Fitting a nanobody to a CHAD domain-containing protein

The starting design is a 120-residue nanobody whose three binding loops, CDR1 to CDR3, rest against helices of a CHAD domain-containing protein from Dulcicalothrix desertica. All structures and outcomes here come from computation rather than measurement.

Target: MTSTTLLRSYLRGMTKLQIEQSLDSNYEVLHSLRKQAKRLRSQMELFTEFYGSNYAEHLTEVKNVQNILGEIYNSDVLEDWLIDVFGKDFTENLPTLTNLLVDKRHQLWQQWVLTRKHHTQSDKRNQMYLAILHQL

Starting design: QVQLQESGGGLVQPGGSLRLSCAASGSTRNIFQVGWYRQAPGKQREQVATILYNGITDYADSVKGRFTISRDNAKNTVYLQMNSLKPEDTAVYYCNAIYFPYGGHPSESWGQGTQVTVSS

Here is the predicted structure of the unmutated complex.
């Protein structure tokens, strides 16, 4: 997949999440976006030394998206494992752990809401597109 | 499971005020965000105001300075104070909650809506 195709897929994924009116409840879209951000970051890192601070800033923004979505994914995996080992009753039987997991979830999703709001402005998306395409 | 019940809608003159209430019940400890959304006839539903579990708020530009979202944790109730109402604020207002049941995926609950009509 070319760098242009990766960028278009990433921006389309961010726009699709913007169209949802309350929260990114479509887990398939969020999971796909995590993978696209990882791939885009890897492509952009190949060219970091050849491009200016604007390119480096957009790379940092893609890294941040990847990191936040990766942490959300990791917390999903941990909770799936807890259900597998202890059953769905773990929330009643392990209330301290459950509270910690909820607190972590809240922190991660707050970061995601703020990050998504920053990235979904049309001017920001167009600036990223031009900066990346002109350098690639 | 989170259930939401709105109240406080009605008919009001331009320049008037209303206070909407959204009472939450069920698994309310897991609520991440409560928001107010509105839909006017023939228009898409739009965000009006949201409040996060930690009190951070966000407002649509069209209501900033006129509307205030707040929360009473003891009553599990979120309020929307609407001041300086305009005919353009006429809509069905919906409460929405985003919460995390165990198992990791976010879920949404919507109320049934309350009509707000601003008319002479």
């Amino acid at each position: 997949m070319t760098s242009t195709t990766l960028l278009r897929s990433y921006l389309r994924g961010m726009t699709k999440l913007q169209i949802e009116q309350s929260l990114d409840s479509n887990y398939e879209v969020l999971h796909s976006l995590r993978k696209q951000a990882k791939r885009l970051r890897s492509q952009m890192e190949l060219f970091t030394e050849f491009y200016g601070s604007n390119y480096a800033e957009h790379l940092t923004e893609v890294k941040n998206v990847q990191n936040i979505l990766g942490e959300i994914y990791n917390s999903d995996v941990l909770e799936d494992w807890l259900i597998d080992v202890f059953g769905k009753d773990f929330t009643e039987n392990l209330p301290t752990l459950t509270n910690l997991l909820v607190d972590k979830r809240h922190q991660l999703w707050q970061q995601w809401v703020l990050t998504r709001k920053h990235h979904t402005q049309s001017d920001k998306r167009n600036q990223m597109y031009l900066a990346i395409l002109h350098q690639l | 499971q989170v259930q939401l019940q709105e109240s406080g809608g009605g008919l009001v003159q331009p320049g008037g005020s209303l206070r909407l209430s959204c009472a939450a019940s069920g698994s309310t400890r897991n609520i991440f965000q409560v928001g107010w959304y509105r839909q006017a006839p023939g228009k898409q539903r739009e965000q009006v105001a949201t409040i996060l579990y930690n009190g951070i708020t966000d407002y649509a530009d069209s209501v900033k300075g006129r509307f205030t979202i707040s929360r009473d944790n003891a009553k599990n109730t979120v309020y929307l104070q609407m001041n300086s109402l305009k005919p353009e604020d006429t809509a069905v207002y919906y409460c929405n909650a985003i919460y995390f049941p165990y198992g990791g995926h976010p879920s949404e609950s919507w109320g049934q809506g309350t009509q707000v009509t601003v008319s002479s």

Numbering is sequential along each chain, with no antibody scheme. The binder's Phe32, Tyr53 and Phe100 gather around the target helix bearing His106, Trp109 and Gln110, while the CDR3 backbone hydrogen-bonds to target Glu79 and Arg105. Each round mutates the binder, starting from the best design so far.

Problem 1. F32Y, Y53W and E108N come together. Phe32 lies against target His106, Trp109, Gln110 and Val113; Tyr53 meets target His106 and Gln110; Glu108 hydrogen-bonds to target Ser22 and Leu23. Is predicted binding tighter or looser?

Solution. Tighter, and all three carry forward. Tyr32 leaves target Val113, Trp53 adds target Gln107, and Asn108 rests on target Leu23. The broader tryptophan ring may help, but its contribution is not isolated.

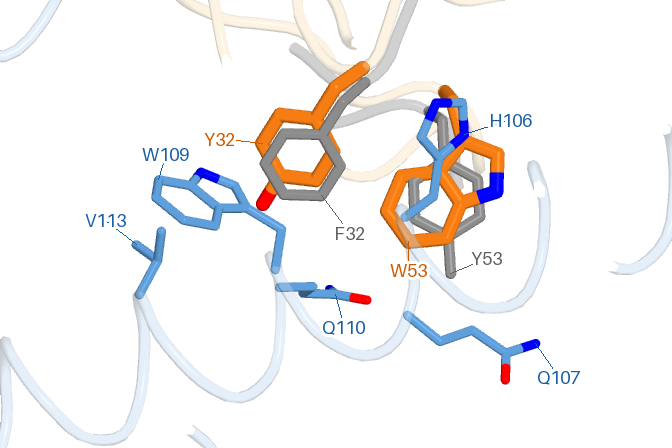
F32Y and Y53W near target His106, Trp109 and Gln110, with old side chains gray, new ones orange and target residues blue. Only one of the repeated predictions is pictured each time, with dashes for its possible hydrogen bonds; the text goes by what most predictions agree on, which may be fewer bonds.

Problem 2. W53T removes a ring lying on target His106, Gln107 and Gln110, and H105R replaces one on target Tyr27. Is the predicted effect a gain, a loss or neutral?

Solution. A large loss, with no reliable pose. Giving up ring packing in two loops is a plausible cause.

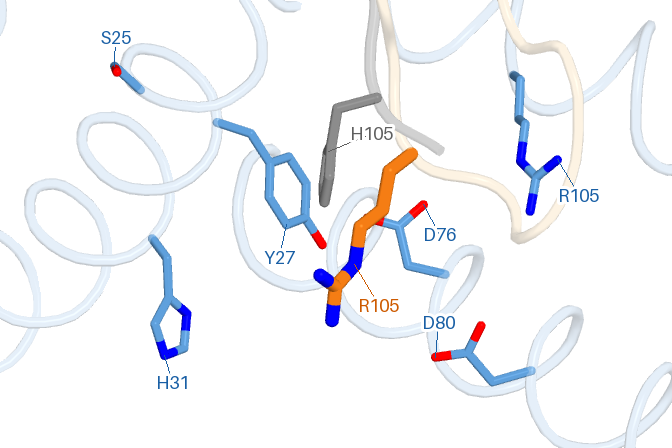
H105R near target Tyr27 and Asp76.

Problem 3. Y32F, G103K and N108E alter a ring on the target's His106 helix, a glycine bonded to target Glu79, and a contact with target Leu23. Which way does predicted binding move?

Solution. Downward. Lys103 forms a salt bridge with target Asp80, but Phe32 leaves target Trp109, Glu108 has no stable partner, and binder Gly104 loses its bond to target Arg105. These losses may outweigh the bridge.

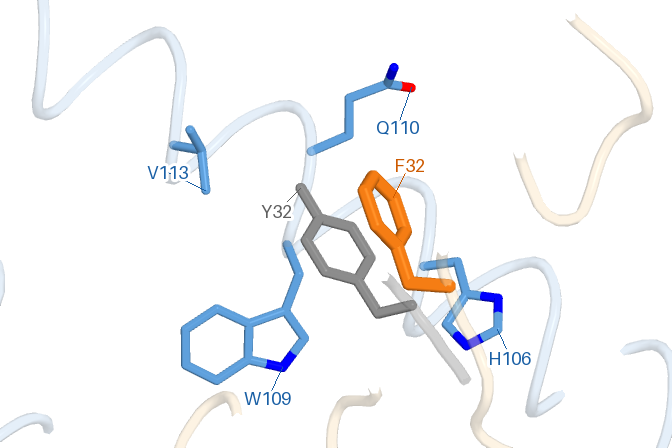
Y32F near target His106, Trp109 and Gln110.

Problem 4. Binder Ile56 grazes target Gln110, Gly103 bonds to target Glu79, and Pro106 rests on target Trp109. Are I56M, G103L and P106A expected to make the binder stickier?

Solution. No, less sticky. Met56 changes little and Ala106 adds a backbone bond to target Ser25, but the bonds to target Glu79 and Arg105 disappear. Nonpolar Leu103 probably suits its acidic surroundings poorly.

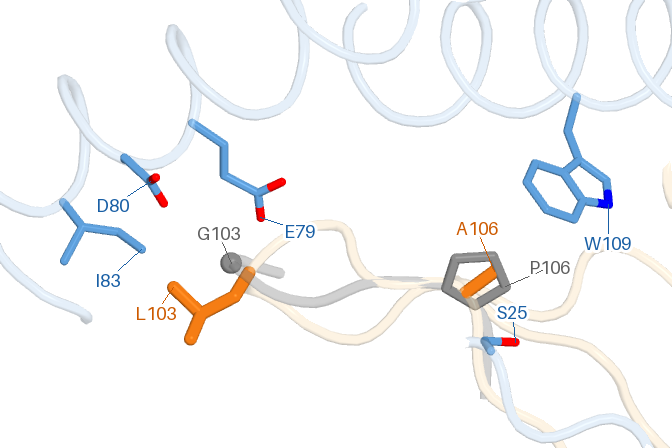
G103L and P106A near target Glu79, Asp80 and Trp109.

Problem 5. D58P and S107D change residues without stable target contacts. Is binding predicted to suffer?

Solution. Yes, severely, and no dependable pose emerges. Contacts do not explain this, though proline could distort the backbone beside CDR2.

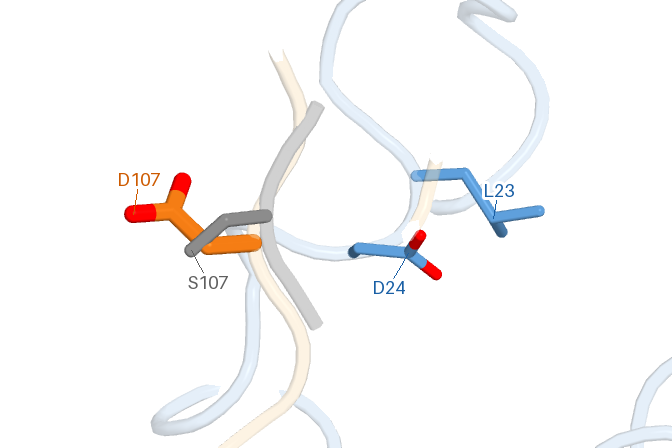
S107D near target Leu23 and Asp24.

Problem 6. Binder Asn30 bonds through its backbone to target His106, which binder Ile31 brushes, and Asn54 grazes target Gln110. Is modelled binding tighter or looser after N30E, I31L and N54D?

Solution. Looser. Glu30 lies against target Val102 and His106, Leu31 stays marginal, and Asp54 loses contact. The missing backbone bond or added negative charge may be responsible.

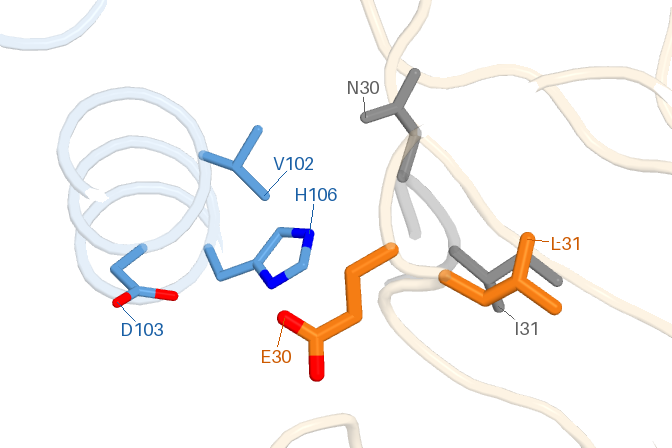
N30E and I31L near target Val102, Asp103 and His106.

Problem 7. Y32F removes the hydroxyl from the ring on target His106, Trp109 and Gln110, and D58N neutralizes a residue without a steady partner. Is the prediction gain, loss or neutral?

Solution. Loss. Phe32 keeps the same neighbors and Asn58 skims target Lys117, so the contacts offer no clear reason.

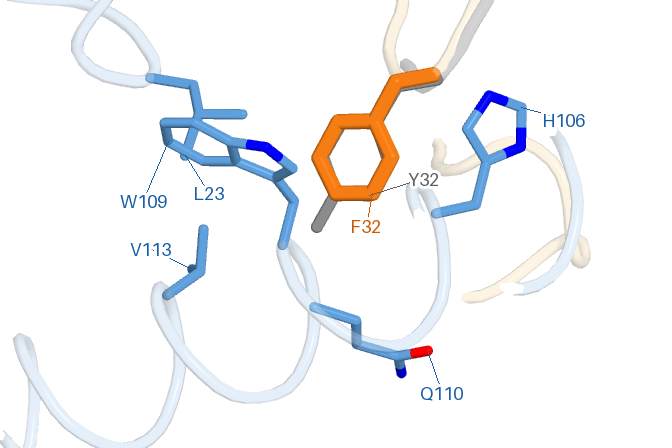
Y32F beside target His106, Trp109 and Gln110.

Problem 8. I31V shortens a side chain grazing target His106, and N108E puts a charge against target Leu23. In which direction does computed binding change?

Solution. Neither, appreciably, and the mutations are not kept. Both residues retain their contacts, suggesting tolerant positions.

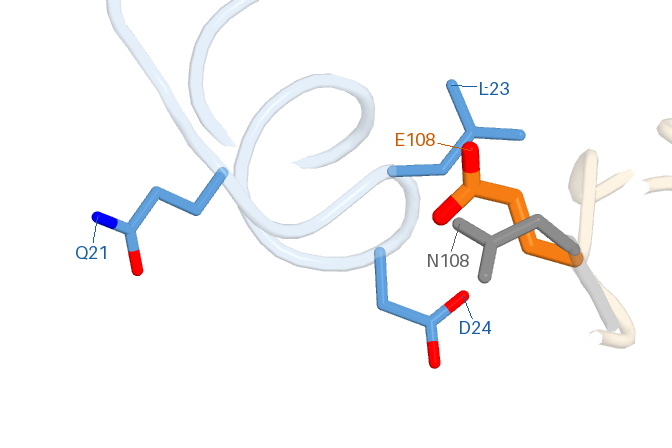
N108E near target Leu23 and Asp24.

Problem 9. Binder Gly104 bonds through its backbone to target Arg105, and Asn108 touches target Leu23. Do G104F and N108Y make the modelled binder stickier?

Solution. Yes, stickier, and both carry forward. Phe104 nestles among target Ile72, Ser75, Asp76, Arg105, Leu108 and Trp109, with a backbone bond to Asp76. Tyr108 meets target Asp24. Filling a partly hydrophobic pocket probably helps, although the mutations are not tested separately.

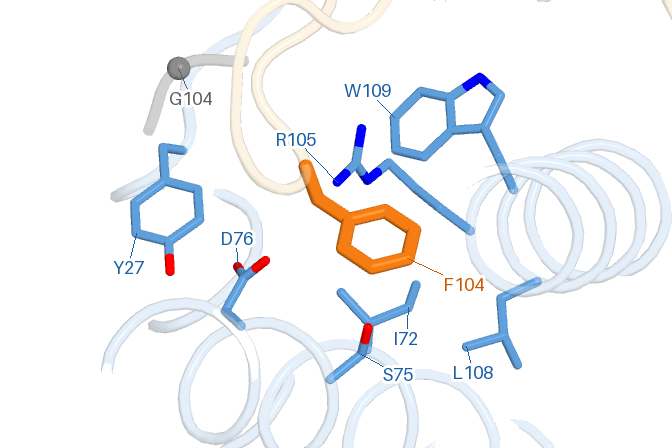
G104F among target Ile72, Leu108 and Trp109, with the old binder overlaid on the new pose.

Problem 10. G103K replaces a glycine now bonded to target Glu79 and Arg105, and P106L a proline on target Ser25 and Trp109. Is predicted binding lost?

Solution. No, it is gained, and both join the best design so far. Lys103 lies along target Asp76, Glu79 and Asp80, forming a salt bridge with the last, while Leu106 keeps target Trp109. Charge pairing may help, but round 3 suggests that the accompanying residues matter.

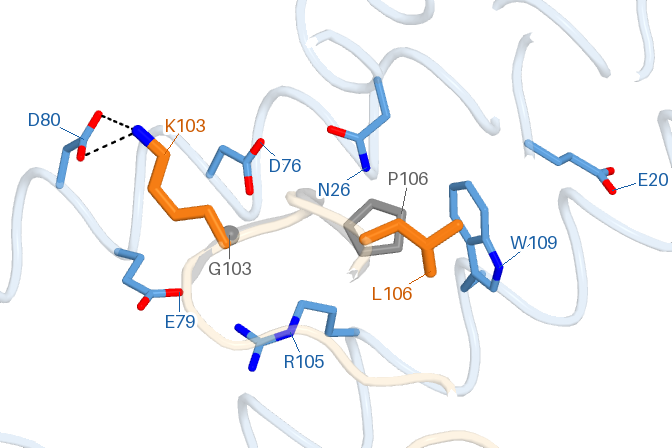
G103K and P106L near target Asp76, Asp80 and Trp109.

Problem 11. Y32Q replaces the ring on target His106, Trp109 and Gln110, and L52V shortens another partner of that glutamine. Should we expect tighter or looser binding?

Solution. Much looser, by prediction. The pose shifts: both residues leave target Gln110, Val52 meets target Val113, and bonds to target Asp103 and His106 vanish. The larger side chains may hold the binder in register.

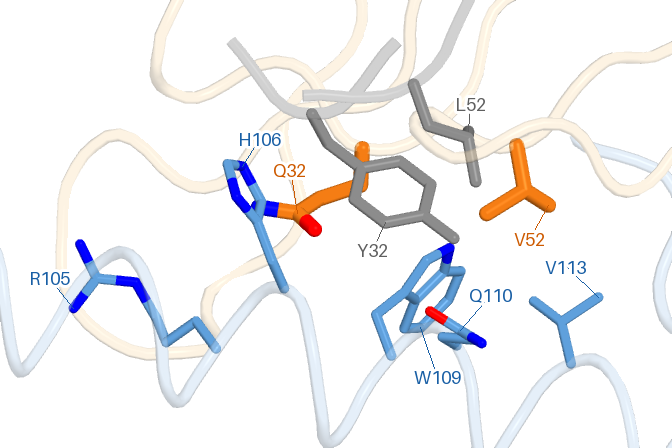
Y32Q and L52V near target Trp109, Gln110 and Val113.

Problem 12. Y32F and S107A remove hydroxyls from the ring on the target's His106 helix and a serine brushing target Leu23. Is the computed result gain, loss or neutral?

Solution. Neutral, and neither is kept. Contacts are unchanged, so both hydroxyls seem dispensable here.

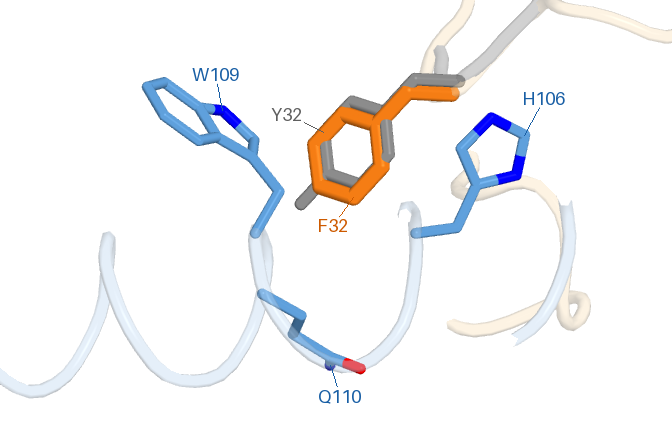
Y32F with target His106, Trp109 and Gln110.

Problem 13. K103R exchanges the lysine paired with target Asp80, and Y108N replaces a ring now grazing target Glu20. Which way does modelled binding go?

Solution. Downward. Arg103 keeps the salt bridge but packs less against target Glu79 and Asp80, and Asn108 skims target Leu23. Lysine may fit better, though either mutation could be responsible.

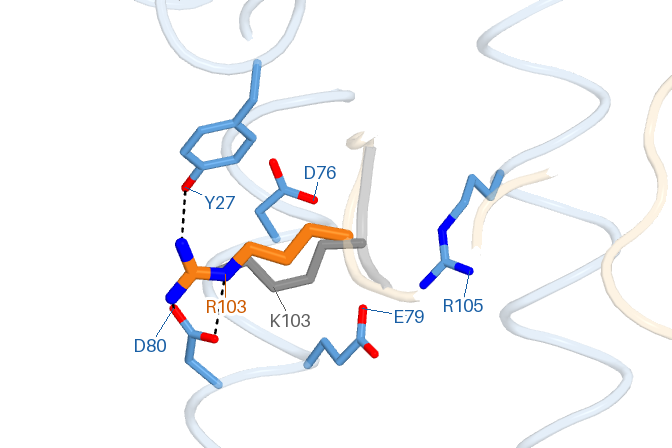
K103R near target Asp76, Glu79 and Asp80.

Problem 14. Y32N replaces the ring on the target's His106 helix, and K103R changes the partner of target Asp80. Is the binder predicted to be stickier?

Solution. No, far less sticky, with no trustworthy pose. The milder decline in round 13 suggests that losing the ring adds to the damage.

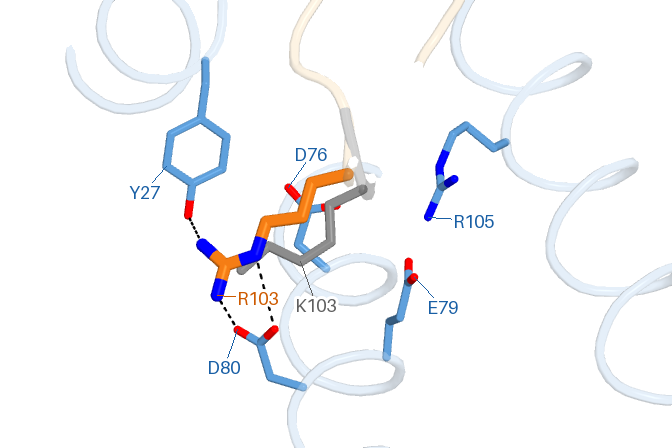
K103R beside target Asp76, Asp80 and Arg105.

Problem 15. Binder Trp53 bonds to target Asp103 and covers target His106, Gln107 and Gln110; Tyr102 brushes target Glu79, Asp80 and Ile83. Is computed binding lost with W53Y and Y102R?

Solution. No, it is preserved, though neither is kept. Tyr53 covers the same patch and bonds to target Gln110, while Arg102 leans on target Ile83. Either ring apparently serves at position 53.

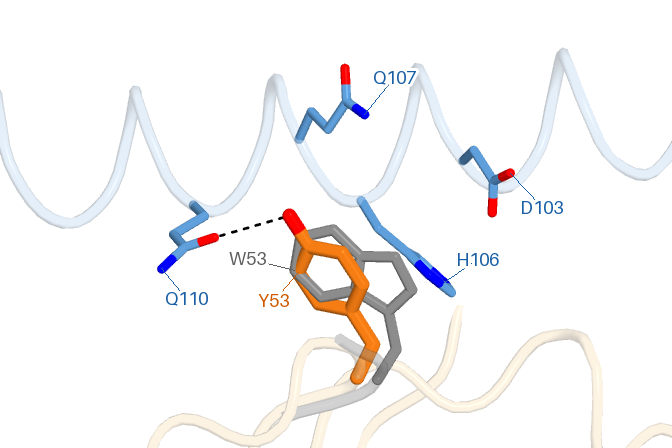
W53Y near target Asp103, His106 and Gln110.

Problem 16. Binder Leu106 rests on target Trp109, and Tyr108 grazes target Glu20. Is predicted binding tighter or looser after L106S and Y108F?

Solution. Neither, really, and both are left behind. Ser106 brushes target Leu23 and Asn26, and Phe108 skims target Gln21. These positions appear peripheral.

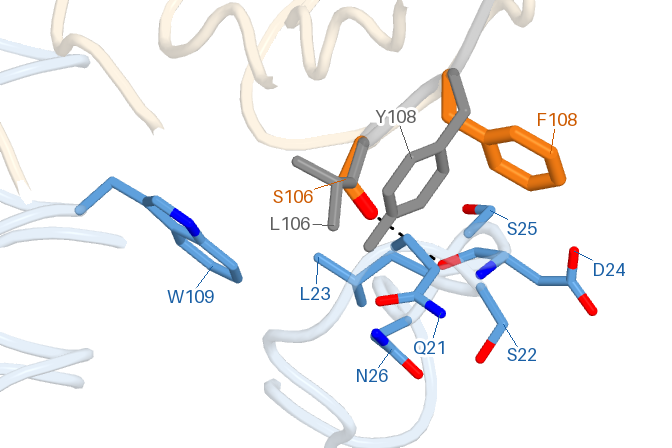
L106S and Y108F near target Gln21, Leu23 and Trp109.

Problem 17. R29T shortens an arginine bonded to target Thr91 and Asn99 and lying on target Thr98 and Val102. Y32H changes the ring on the target's His106 helix. Is the modelled effect gain, loss or neutral?

Solution. Loss. His32 keeps its packing and adds hydrogen bonds, but Thr29 only grazes target Val102, and binder Asn30 loses its bond to target His106. The lost reach of arginine may explain the decline.

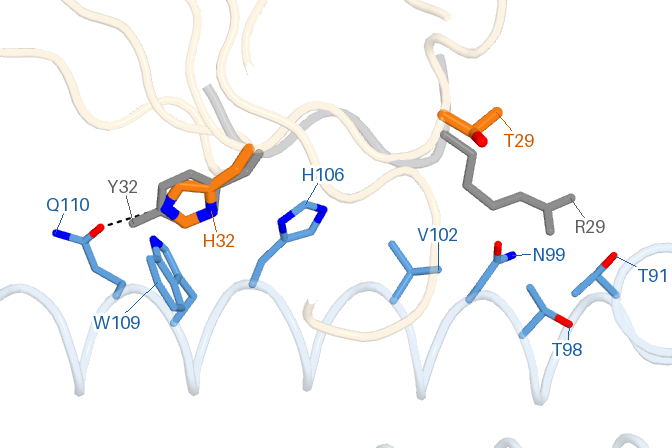
Y32H and R29T near target Asn99, Val102 and His106.

Problem 18. Y32R replaces the ring on target His106, Trp109 and Gln110, and Y108Q the one near target Glu20. In which direction does predicted binding move?

Solution. Sharply downward. Arg32 bonds to target Gln110 but leaves target His106, and Gln108 meets target Leu23. Binder Asn30, Leu52 and Trp53 all lose contacts, suggesting that a ring at 32 supports its neighbors.

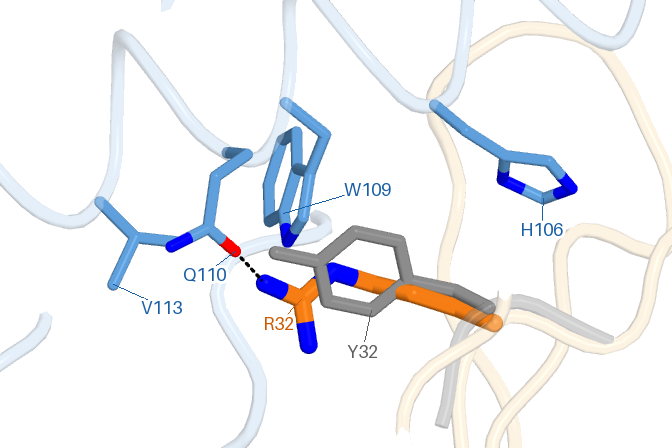
Y32R near target His106, Trp109 and Gln110.

The best design overall comes from round 10 and carries F32Y, Y53W, G103K, G104F, P106L and E108Y. It is predicted to bind far better than the start, with moderate confidence in the modelled interface.

Final design: QVQLQESGGGLVQPGGSLRLSCAASGSTRNIYQVGWYRQAPGKQREQVATILWNGITDYADSVKGRFTISRDNAKNTVYLQMNSLKPEDTAVYYCNAIYFPYKFHLSYSWGQGTQVTVSS

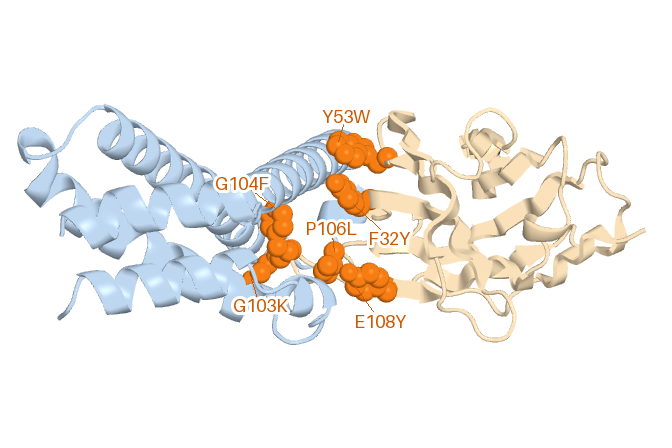
The final complex, with the target pale blue, the binder pale orange and side chains that differ from the start as orange spheres.

Against this target, the predictions favor aromatic rings at binder positions 32 and 53, alongside the unvaried Phe100, on the target helix bearing His106, Trp109 and Gln110. They also favor phenylalanine at 104 in the pocket by target Ile72 and Leu108, lysine at 103 against the acidic patch around target Asp80, and a long arginine at 29 reaching target Asn99. These preferences are inferred from combined mutations, and binder positions 106 and 108 look more forgiving. The changes to avoid are those that accompany predicted losses: removing the ring at 32 or 53, leucine at 103, acids at 30 and 54 together, and proline at 58 paired with aspartate at 107.